# Mutating a nanobody against gamma-glutamylcyclotransferase

Target, gamma-glutamylcyclotransferase from Patellogastropoda: MGMFLYFSFGSNLLKERIRISNPSAVYQGIGQLKGYRFRYGLPKGMKDPLETRWRGSAATIEKDVSQSVWGTLWTLNDTDRPNLDRQEYTYTPIVVNVVDEKGKNCSCLTYQIKELEEGLALPSPQYKDVVLRGARQSKLPEEYIMFLESLPDNGFEGRVEVYEKVLKLLENNTP

Starting nanobody, numbered sequentially rather than by an antibody scheme: EVQLVESGGGLVQAGGSLRLSCVASGIISSGSAMAWYRQPPGNERDWVATIVLEFYQDADSVKGRFTVSRDNAKNTLYLQMNSLEPEDTATYYCWDNKRKIWGQGTLVTVSS

This is the structural model for those sequences.
């Protein structure tokens, strides 16, 4: 019965999104990853952002001693790790220290794109919407949410299949 | 009524530096999202950088060359522009995301 702690800063901020591929996920609160900054990016070798699942770039982190990344903490069963790795197949798993709401340092698994394609592509509005919904759902700091909201998107208006699945789950959760 | 006024633009040779300022006439909360955009001649307005408190992000086209910062005591947003290239030629605008207001712009011309 092994379990691990996972720190999310992207689309898995939203409970309805993370549980699509990670049914054992149990929400543990919010956390702050110091010494990193949030950005959008594409893995090296992926030249057309519109051919991705989200039709745009996705969230990653990179070291920056002056900044922090806010996100959500989850406990997952070890049996879900392959599903999470598959979801994050373009990322590298790393272990980071995250400060939780009680000020406790937590050793967490997270995912980082180590090598980014040059010429930062923007995220789709659909991806950004999921990130923002997750940030608001867990009540990340208001200033961090305003930061995420203020970043541009690529204006993609076409179909994003994964986004439609998330929206359907959100509709099923309303009273 | 809050107004944003940019300054510091001008003509500079490639490889040079400029520092742009955007001064607000009213109080801007330290938690308000502020940004720089630029509009090259004959083109649409492009995002350059955004800052909210310690959180910031910049466009890849300027990464490592431009630095966004703010001085809340002076109600001022800055853009430090180093290693300027002719492609950086544009009118630079300050943006207050909460109030949805633009400054008047300051022209930067980079000659080869």
């Amino acid at each position: 019965m092994g379990m691990f702690l996972y720190f999310s800063f992207g689309s898995n901020l939203l409970k309805e999104r993370i549980r699509i591929s990670n049914p054992s996920a149990v929400y543990q609160g919010i956390g702050q990853l110091k010494g990193y900054r949030f950005r959008y990016g594409l893995p090296k070798g992926m030249k057309d952002p519109l051919e991705t699942r989200w039709r745009g770039s996705a969230a990653t982190i990179e070291k920056d001693v002056s900044q922090s990344v806010w996100g959500t903490l989850w406990t997952l069963n070890d049996t879900d790790r392959p599903n999470l790795d598959r979801q994050e197949y373009t990322y590298t798993p790393i272990v980071v220290n995250v400060v939780d709401e009680k000020g406790k340092n937590c050793s967490c698994l997270t995912y980082q794109i180590k090598e980014l394609e040059e010429g930062l592509a923007l995220p789709s509005p659909q991806y950004k919407d999921v990130v923002l919904r997750g940030a608001r759902q867990s009540k990340l700091p208001e200033e961090y949410i305003m930061f995420l909201e203020s970043l541009p998107d690529n204006g993609f208006e076409g179909r994003v299949e994964v986004y439609e699945k998330v929206l359907k789950l959100l509709e099923n959760n309303t009273p | 009524e809050v107004q944003l006024v940019e300054s510091g633009g001008g003509l500079v040779q490639a490889g040079g530096s400029l520092r742009l300022s955007c001064v607000a006439s009213g109080i801007i909360s330290s938690g308000s999202a502020m940004a720089w955009y630029r509009q090259p001649p004959g083109n649409e307005r492009d995002w350059v950088a955004t800052i909210v408190l310690e959180f910031y992000q910049d466009a890849d086209s300027v990464k490592g060359r431009f630095t966004v910062s703010r001085d809340n005591a002076k109600n001022t947003l800055y853009l430090q522009m180093n290693s300027l290239e002719p492609e950086d030629t544009a009118t630079y605008y300050c943006w207050d995301n909460k109030r949805k207001i633009w400054g008047q712009g300051t022209l930067v011309t980079v000659s080869s």

None of these binders has been made or tested, so every structure and binding effect is a prediction.

## 1. G31K and N97S

Problem: The binder's Gly31 (CDR1) grazes target Glu143 and Met146, while its Asn97 (CDR3) rests against target Ser150. Would G31K with N97S make the complex more or less stable?

Solution: About equally stable, as modelled. Lys31 still only brushes the same residues, and Ser97 has no lasting contact. Neither mutation is kept.

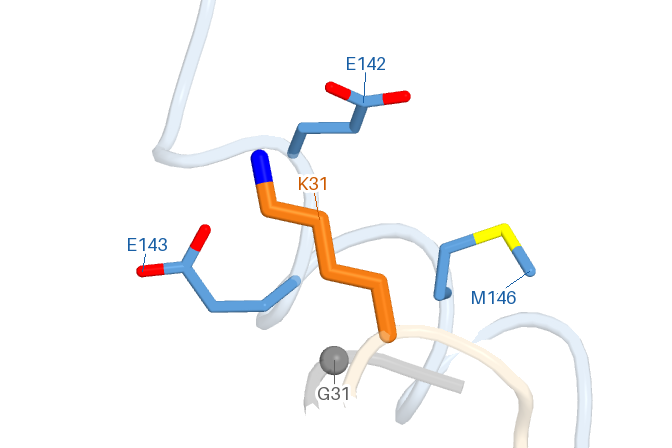
G31K near target Glu142, Glu143 and Met146, with the old side chain gray, the new one orange and target residues blue. The close-ups each come from a single predicted structure, whose polar contacts are dashed; the text counts only contacts that most of the models share.

## 2. E54L

Problem: The binder's Glu54 (CDR2) just reaches target Gln67. What's the verdict on E54L?

Solution: Favourable: predicted binding improves. Leu54 makes a backbone hydrogen bond with target Gln67, and binder Gln57 gains one to the backbone of target Phe38. Removing the charge may help the loop settle. E54L joins the parent sequence, the best design so far.

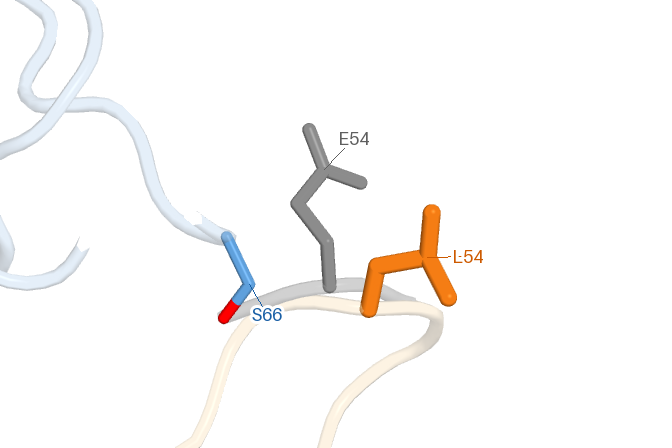
E54L beside target Ser66.

## 3. N97H

Problem: The binder's Asn97 lies against Ser150, on a target helix. Does N97H improve, impair or maintain binding?

Solution: It likely improves it. His97 keeps that contact, and binder Ala33 now meets target Met146. The larger, still polar ring may fit this helix better. N97H is carried forward.

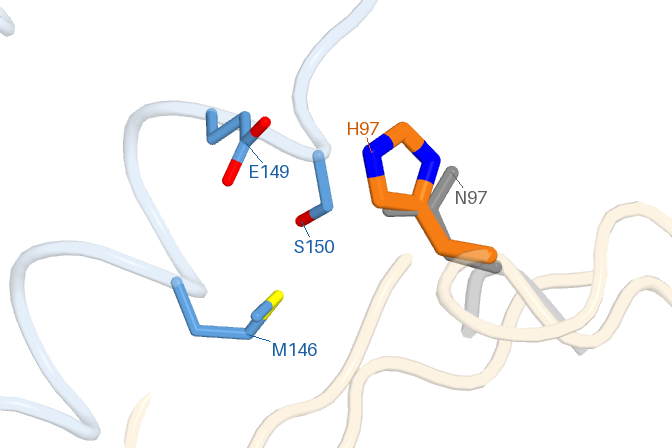
N97H with target Met146, Glu149 and Ser150.

## 4. L54D and F55V

Problem: In the binder's CDR2, Leu54 bonds to target Gln67, and Phe55 nestles against target Trp70, Glu143, Tyr144 and Phe147. Should we expect L54D with F55V to help?

Solution: No, expect a steep decline. The binder cannot be placed reliably, so there are no contacts to interpret. The restored charge, the lost ring or both could be responsible. The parent stays.

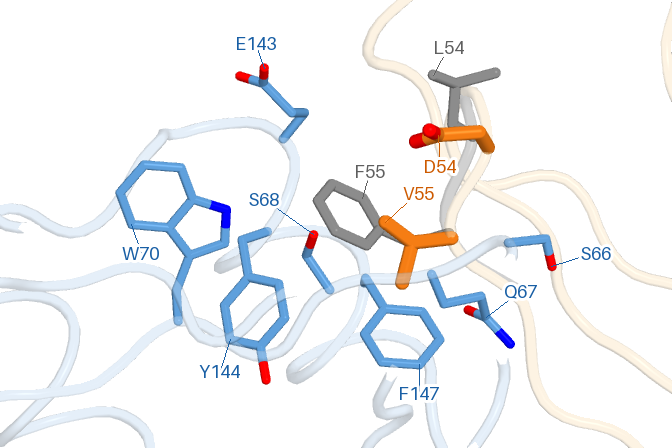
L54D and F55V amid target Gln67, Trp70, Tyr144 and Phe147.

## 5. L54S

Problem: The binder's Leu54 hydrogen-bonds to target Gln67 through the backbone. With L54S, would the complex be more or less stable?

Solution: Predicted stability is about equal. Serine preserves the bond, suggesting that leucine's earlier advantage came from replacing glutamate more than from being hydrophobic. The parent keeps Leu54.

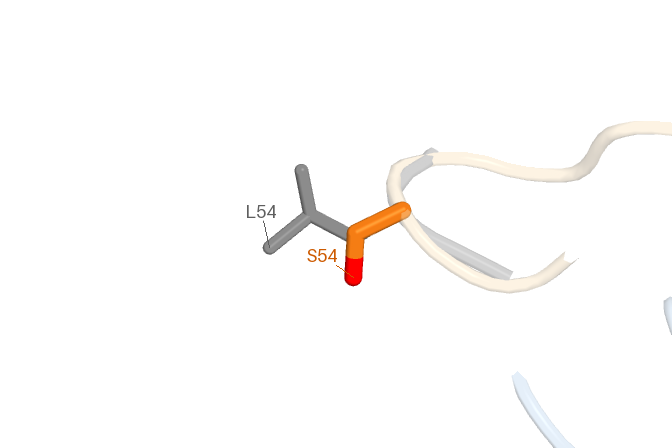
L54S, with no target residue close enough to draw.

## 6. D58T

Problem: The binder's Asp58 (CDR2) only skims target Arg37 in the current parent. What's the verdict on D58T?

Solution: Neutral, with predicted binding unchanged. Thr58 finds no steady partner, and binder Leu54, Tyr56 and Gln57 lose contacts with target Gln67, Asp64 and Arg37, respectively. The contacts don't explain why this costs so little. Asp58 stays.

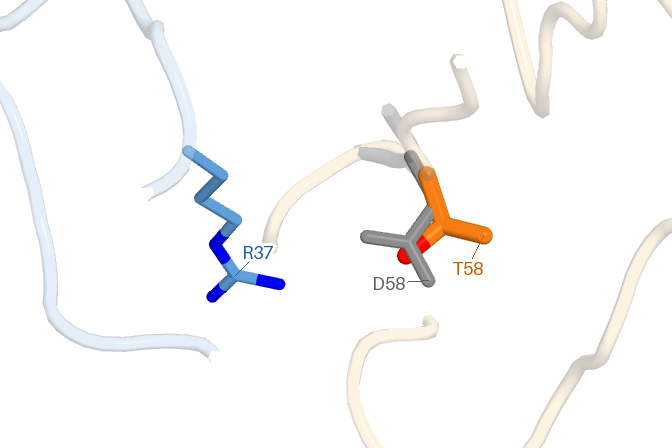
D58T beside target Arg37.

## 7. Y56Q

Problem: The binder's Tyr56 (CDR2) hydrogen-bonds to target Asp64 and Ser66, and both leans on Gln67 and makes a backbone bond with it. Does Y56Q improve, impair or maintain binding?

Solution: It likely maintains it. Gln56 retains only the backbone bond, and binder Leu54 loses its own. Tyrosine's bonds to this target loop may add little because water can replace them. The parent is unchanged.

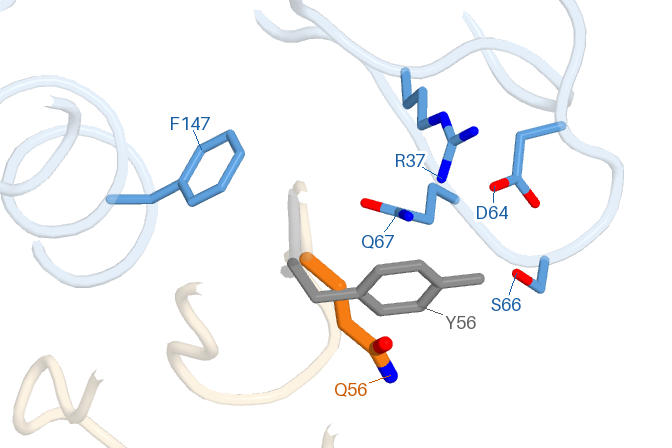
Y56Q with target Arg37, Asp64, Ser66 and Gln67.

## 8. S32W and F55E

Problem: The binder's Ser32 (CDR1) has no regular target contact, while its Phe55 sits against the target's aromatic patch of Trp70, Tyr144 and Phe147. Should we expect S32W with F55E to help?

Solution: No, predicted binding falls sharply, and the binder docks differently. Trp32 lies among target Leu42, Pro49 and Leu120, while Glu55 ends up near the like-charged target Asp153. A carboxylate probably suits the aromatic patch poorly, though the bulky tryptophan may also drive the move. Both are dropped.

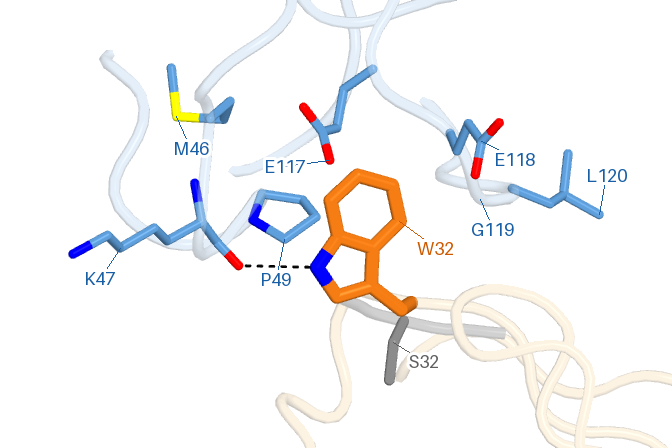
S32W near target Lys47, Pro49 and Leu120, with the old binder laid onto the new pose.

## 9. T50D and V52I

Problem: In the binder's CDR2, Thr50 touches target Leu151, and Val52 touches target Glu143, Met146 and Phe147. Would T50D with V52I make the complex more or less stable?

Solution: Far less stable, by prediction. In a changed pose, both residues meet target Leu120, and Ile52 also reaches Pro152. Burying a charge or crowding a snug site could each disrupt this largely nonpolar surface. The parent stands.

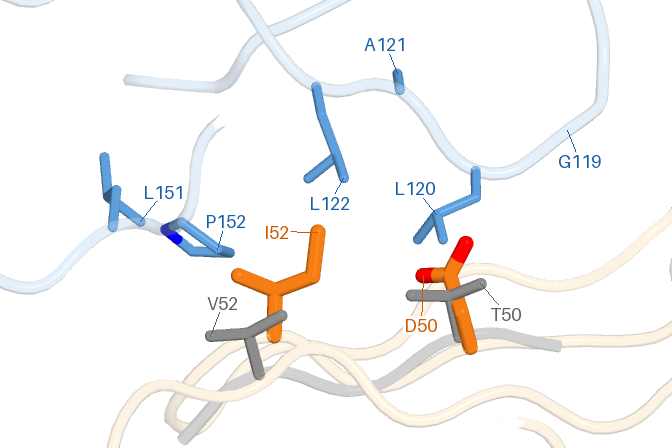
T50D and V52I near target Leu120, Leu151 and Pro152, with the old binder laid onto the new pose.

## 10. F55I and Q57L

Problem: The binder's Phe55 covers the aromatic patch. Its Gln57 (CDR2) touches target Arg37, Arg39 and Phe147 and bonds to the Phe38 backbone. What's the verdict on F55I with Q57L?

Solution: Neutral in the prediction. Ile55 loses target Trp70 but holds Glu143, Tyr144 and Phe147. Leu57 gives up the hydrogen bond and adds contact with target Leu151. Isoleucine may be an adequate hydrophobic substitute, or Leu57 may offset a loss. Neither is adopted.

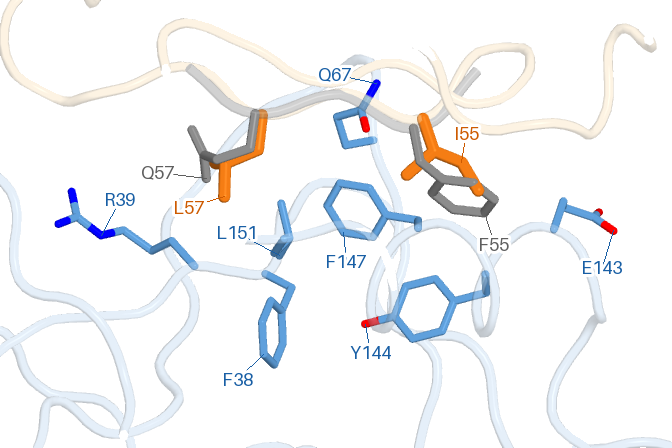
F55I and Q57L with target Phe38, Arg39, Tyr144, Phe147 and Leu151.

## 11. A33P and L53G

Problem: The binder's Ala33 (CDR1) contacts target Met146, and its Leu53 (CDR2) contacts target Glu143. Does A33P with L53G improve, impair or maintain binding?

Solution: It likely improves it. Pro33 spans target Met146 and Ser150, while Gly53 hardly reaches Glu143. Proline may add surface and rigidity, and glycine may ease the CDR2 turn, but their effects can't be separated. Both enter the parent sequence.

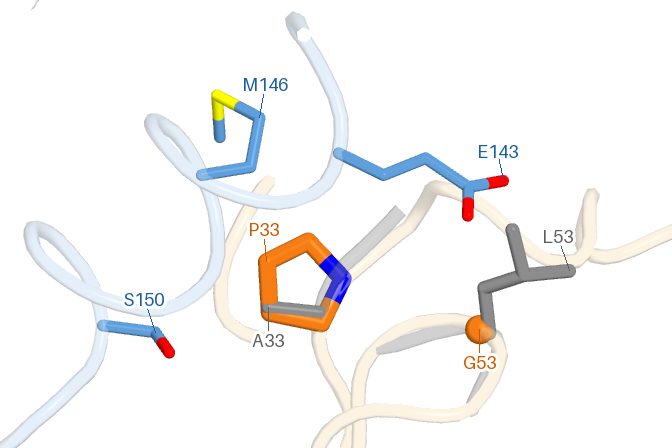
A33P and L53G along target Glu143, Met146 and Ser150.

## 12. F55V and Y56N

Problem: The binder's Phe55 occupies the aromatic patch, and its Tyr56 engages target Arg37, Asp64, Ser66 and Gln67. Should we expect F55V with Y56N to help?

Solution: No, expect much weaker binding. Val55 retains only target Tyr144 and Phe147, and Asn56 bonds only to Gln67. Binder Thr50, Val52 and Leu54 also lose contacts. Since Y56Q was tolerated, valine is the likelier cause, though asparagine may contribute. The parent stays.

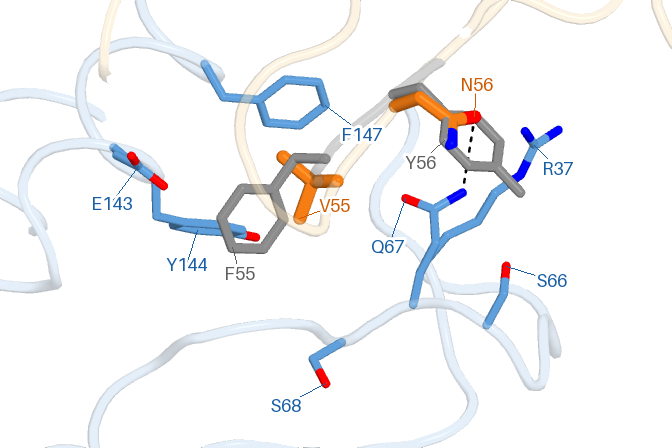
F55V and Y56N with target Arg37, Gln67, Tyr144 and Phe147.

## 13. F55S

Problem: The binder's Phe55 reaches target Trp70, Glu143, Tyr144 and Phe147. With F55S alone, would the complex be more or less stable?

Solution: Much less stable, as computed. Ser55 touches only Phe147, and binder Trp47 and Gln57 lose contacts too. This single mutation isolates position 55: a small polar side chain probably leaves the patch uncovered and loosens neighbouring contacts. Phe55 remains.

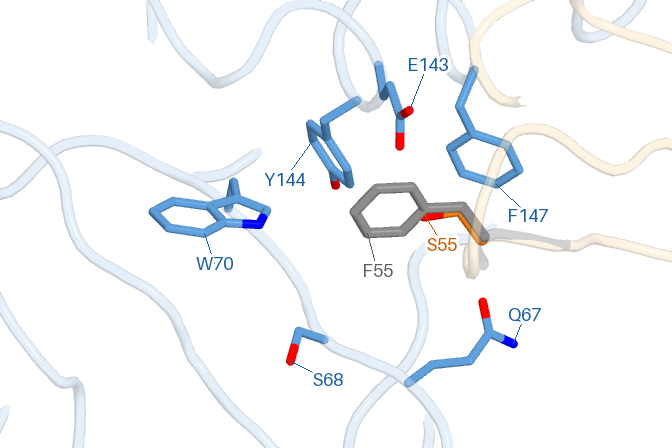
F55S facing target Trp70, Glu143, Tyr144 and Phe147.

## 14. F55T and K98R

Problem: The binder's Phe55 lies on the aromatic patch, and its Lys98 (CDR3) lies along target Met146. What's the verdict on F55T with K98R?

Solution: Strongly unfavourable for predicted binding. Thr55 keeps only target Phe147, Arg98 merely brushes Met146, and binder Gln57 loses target Arg37 and Glu62. The resemblance to F55S points to threonine, without clearing arginine. Neither is kept.

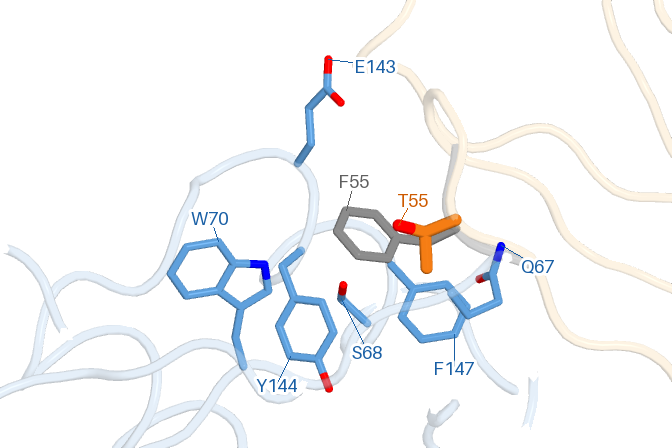
F55T facing target Trp70, Glu143, Tyr144 and Phe147.

## 15. F55V and D58N

Problem: In this parent, the binder's Asp58 forms a salt bridge with target Arg37, while its Phe55 covers the aromatic patch. Does F55V with D58N improve, impair or maintain binding?

Solution: It likely impairs it severely. Val55 touches only target Phe147, Asn58 loses the bridge, and binder Thr50 and Gln57 shed contacts. An earlier parent tolerated D58T, so the undersized valine is again the main suspect. The parent is retained.

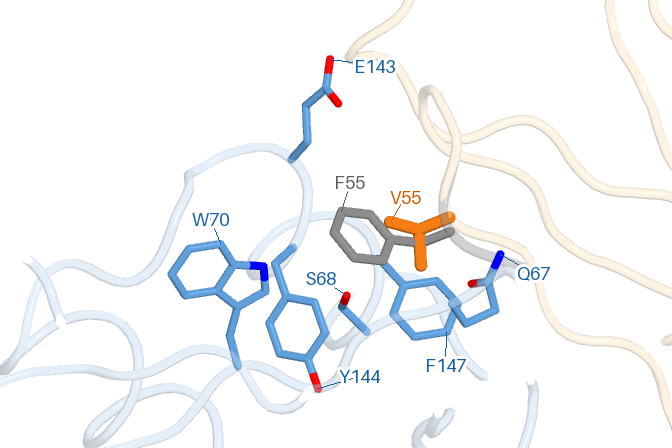
F55V facing target Trp70, Glu143, Tyr144 and Phe147.

## What the target wants

The best design is variant 11, which carries A33P, L53G, E54L and N97H. Its interface is modelled with confidence, and its predicted binding is far better than at the start.

Final sequence: EVQLVESGGGLVQAGGSLRLSCVASGIISSGSPMAWYRQPPGNERDWVATIVGLFYQDADSVKGRFTVSRDNAKNTLYLQMNSLEPEDTATYYCWDHKRKIWGQGTLVTVSS

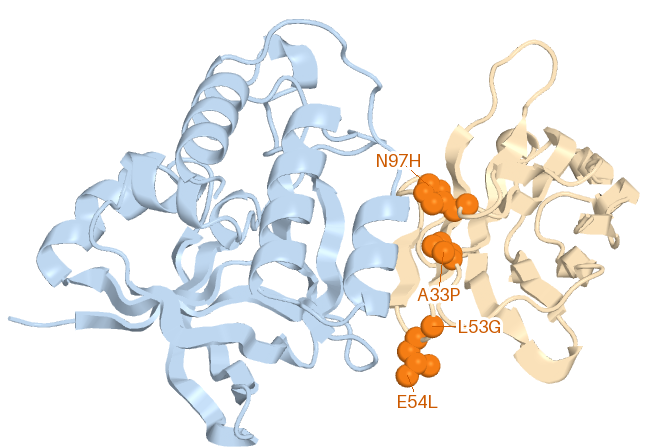
The final complex, with the target pale blue, the binder pale orange and the side chains that differ from the start as orange spheres.

Above all, the predictions favour a large hydrophobic side chain at binder position 55, against target Trp70, Tyr144 and Phe147. Phenylalanine fits, and isoleucine was tolerated alongside Leu57. Every variant with valine, threonine, serine or glutamate there fared far worse, although only serine was tried alone.

Along the target helix, they favour histidine at binder position 97, which in the final model touches Ser150 and hydrogen-bonds to Glu149, and Pro33 paired with Gly53. Compact, uncharged Thr50 and Val52 are best left in place.

Binder position 54 does well with uncharged leucine or serine, since its bond runs through the backbone. The polar contacts of binder positions 56 to 58 look more negotiable. The predictions mainly warn against shrinking residue 55, or placing acidic side chains at 50, 54 or 55.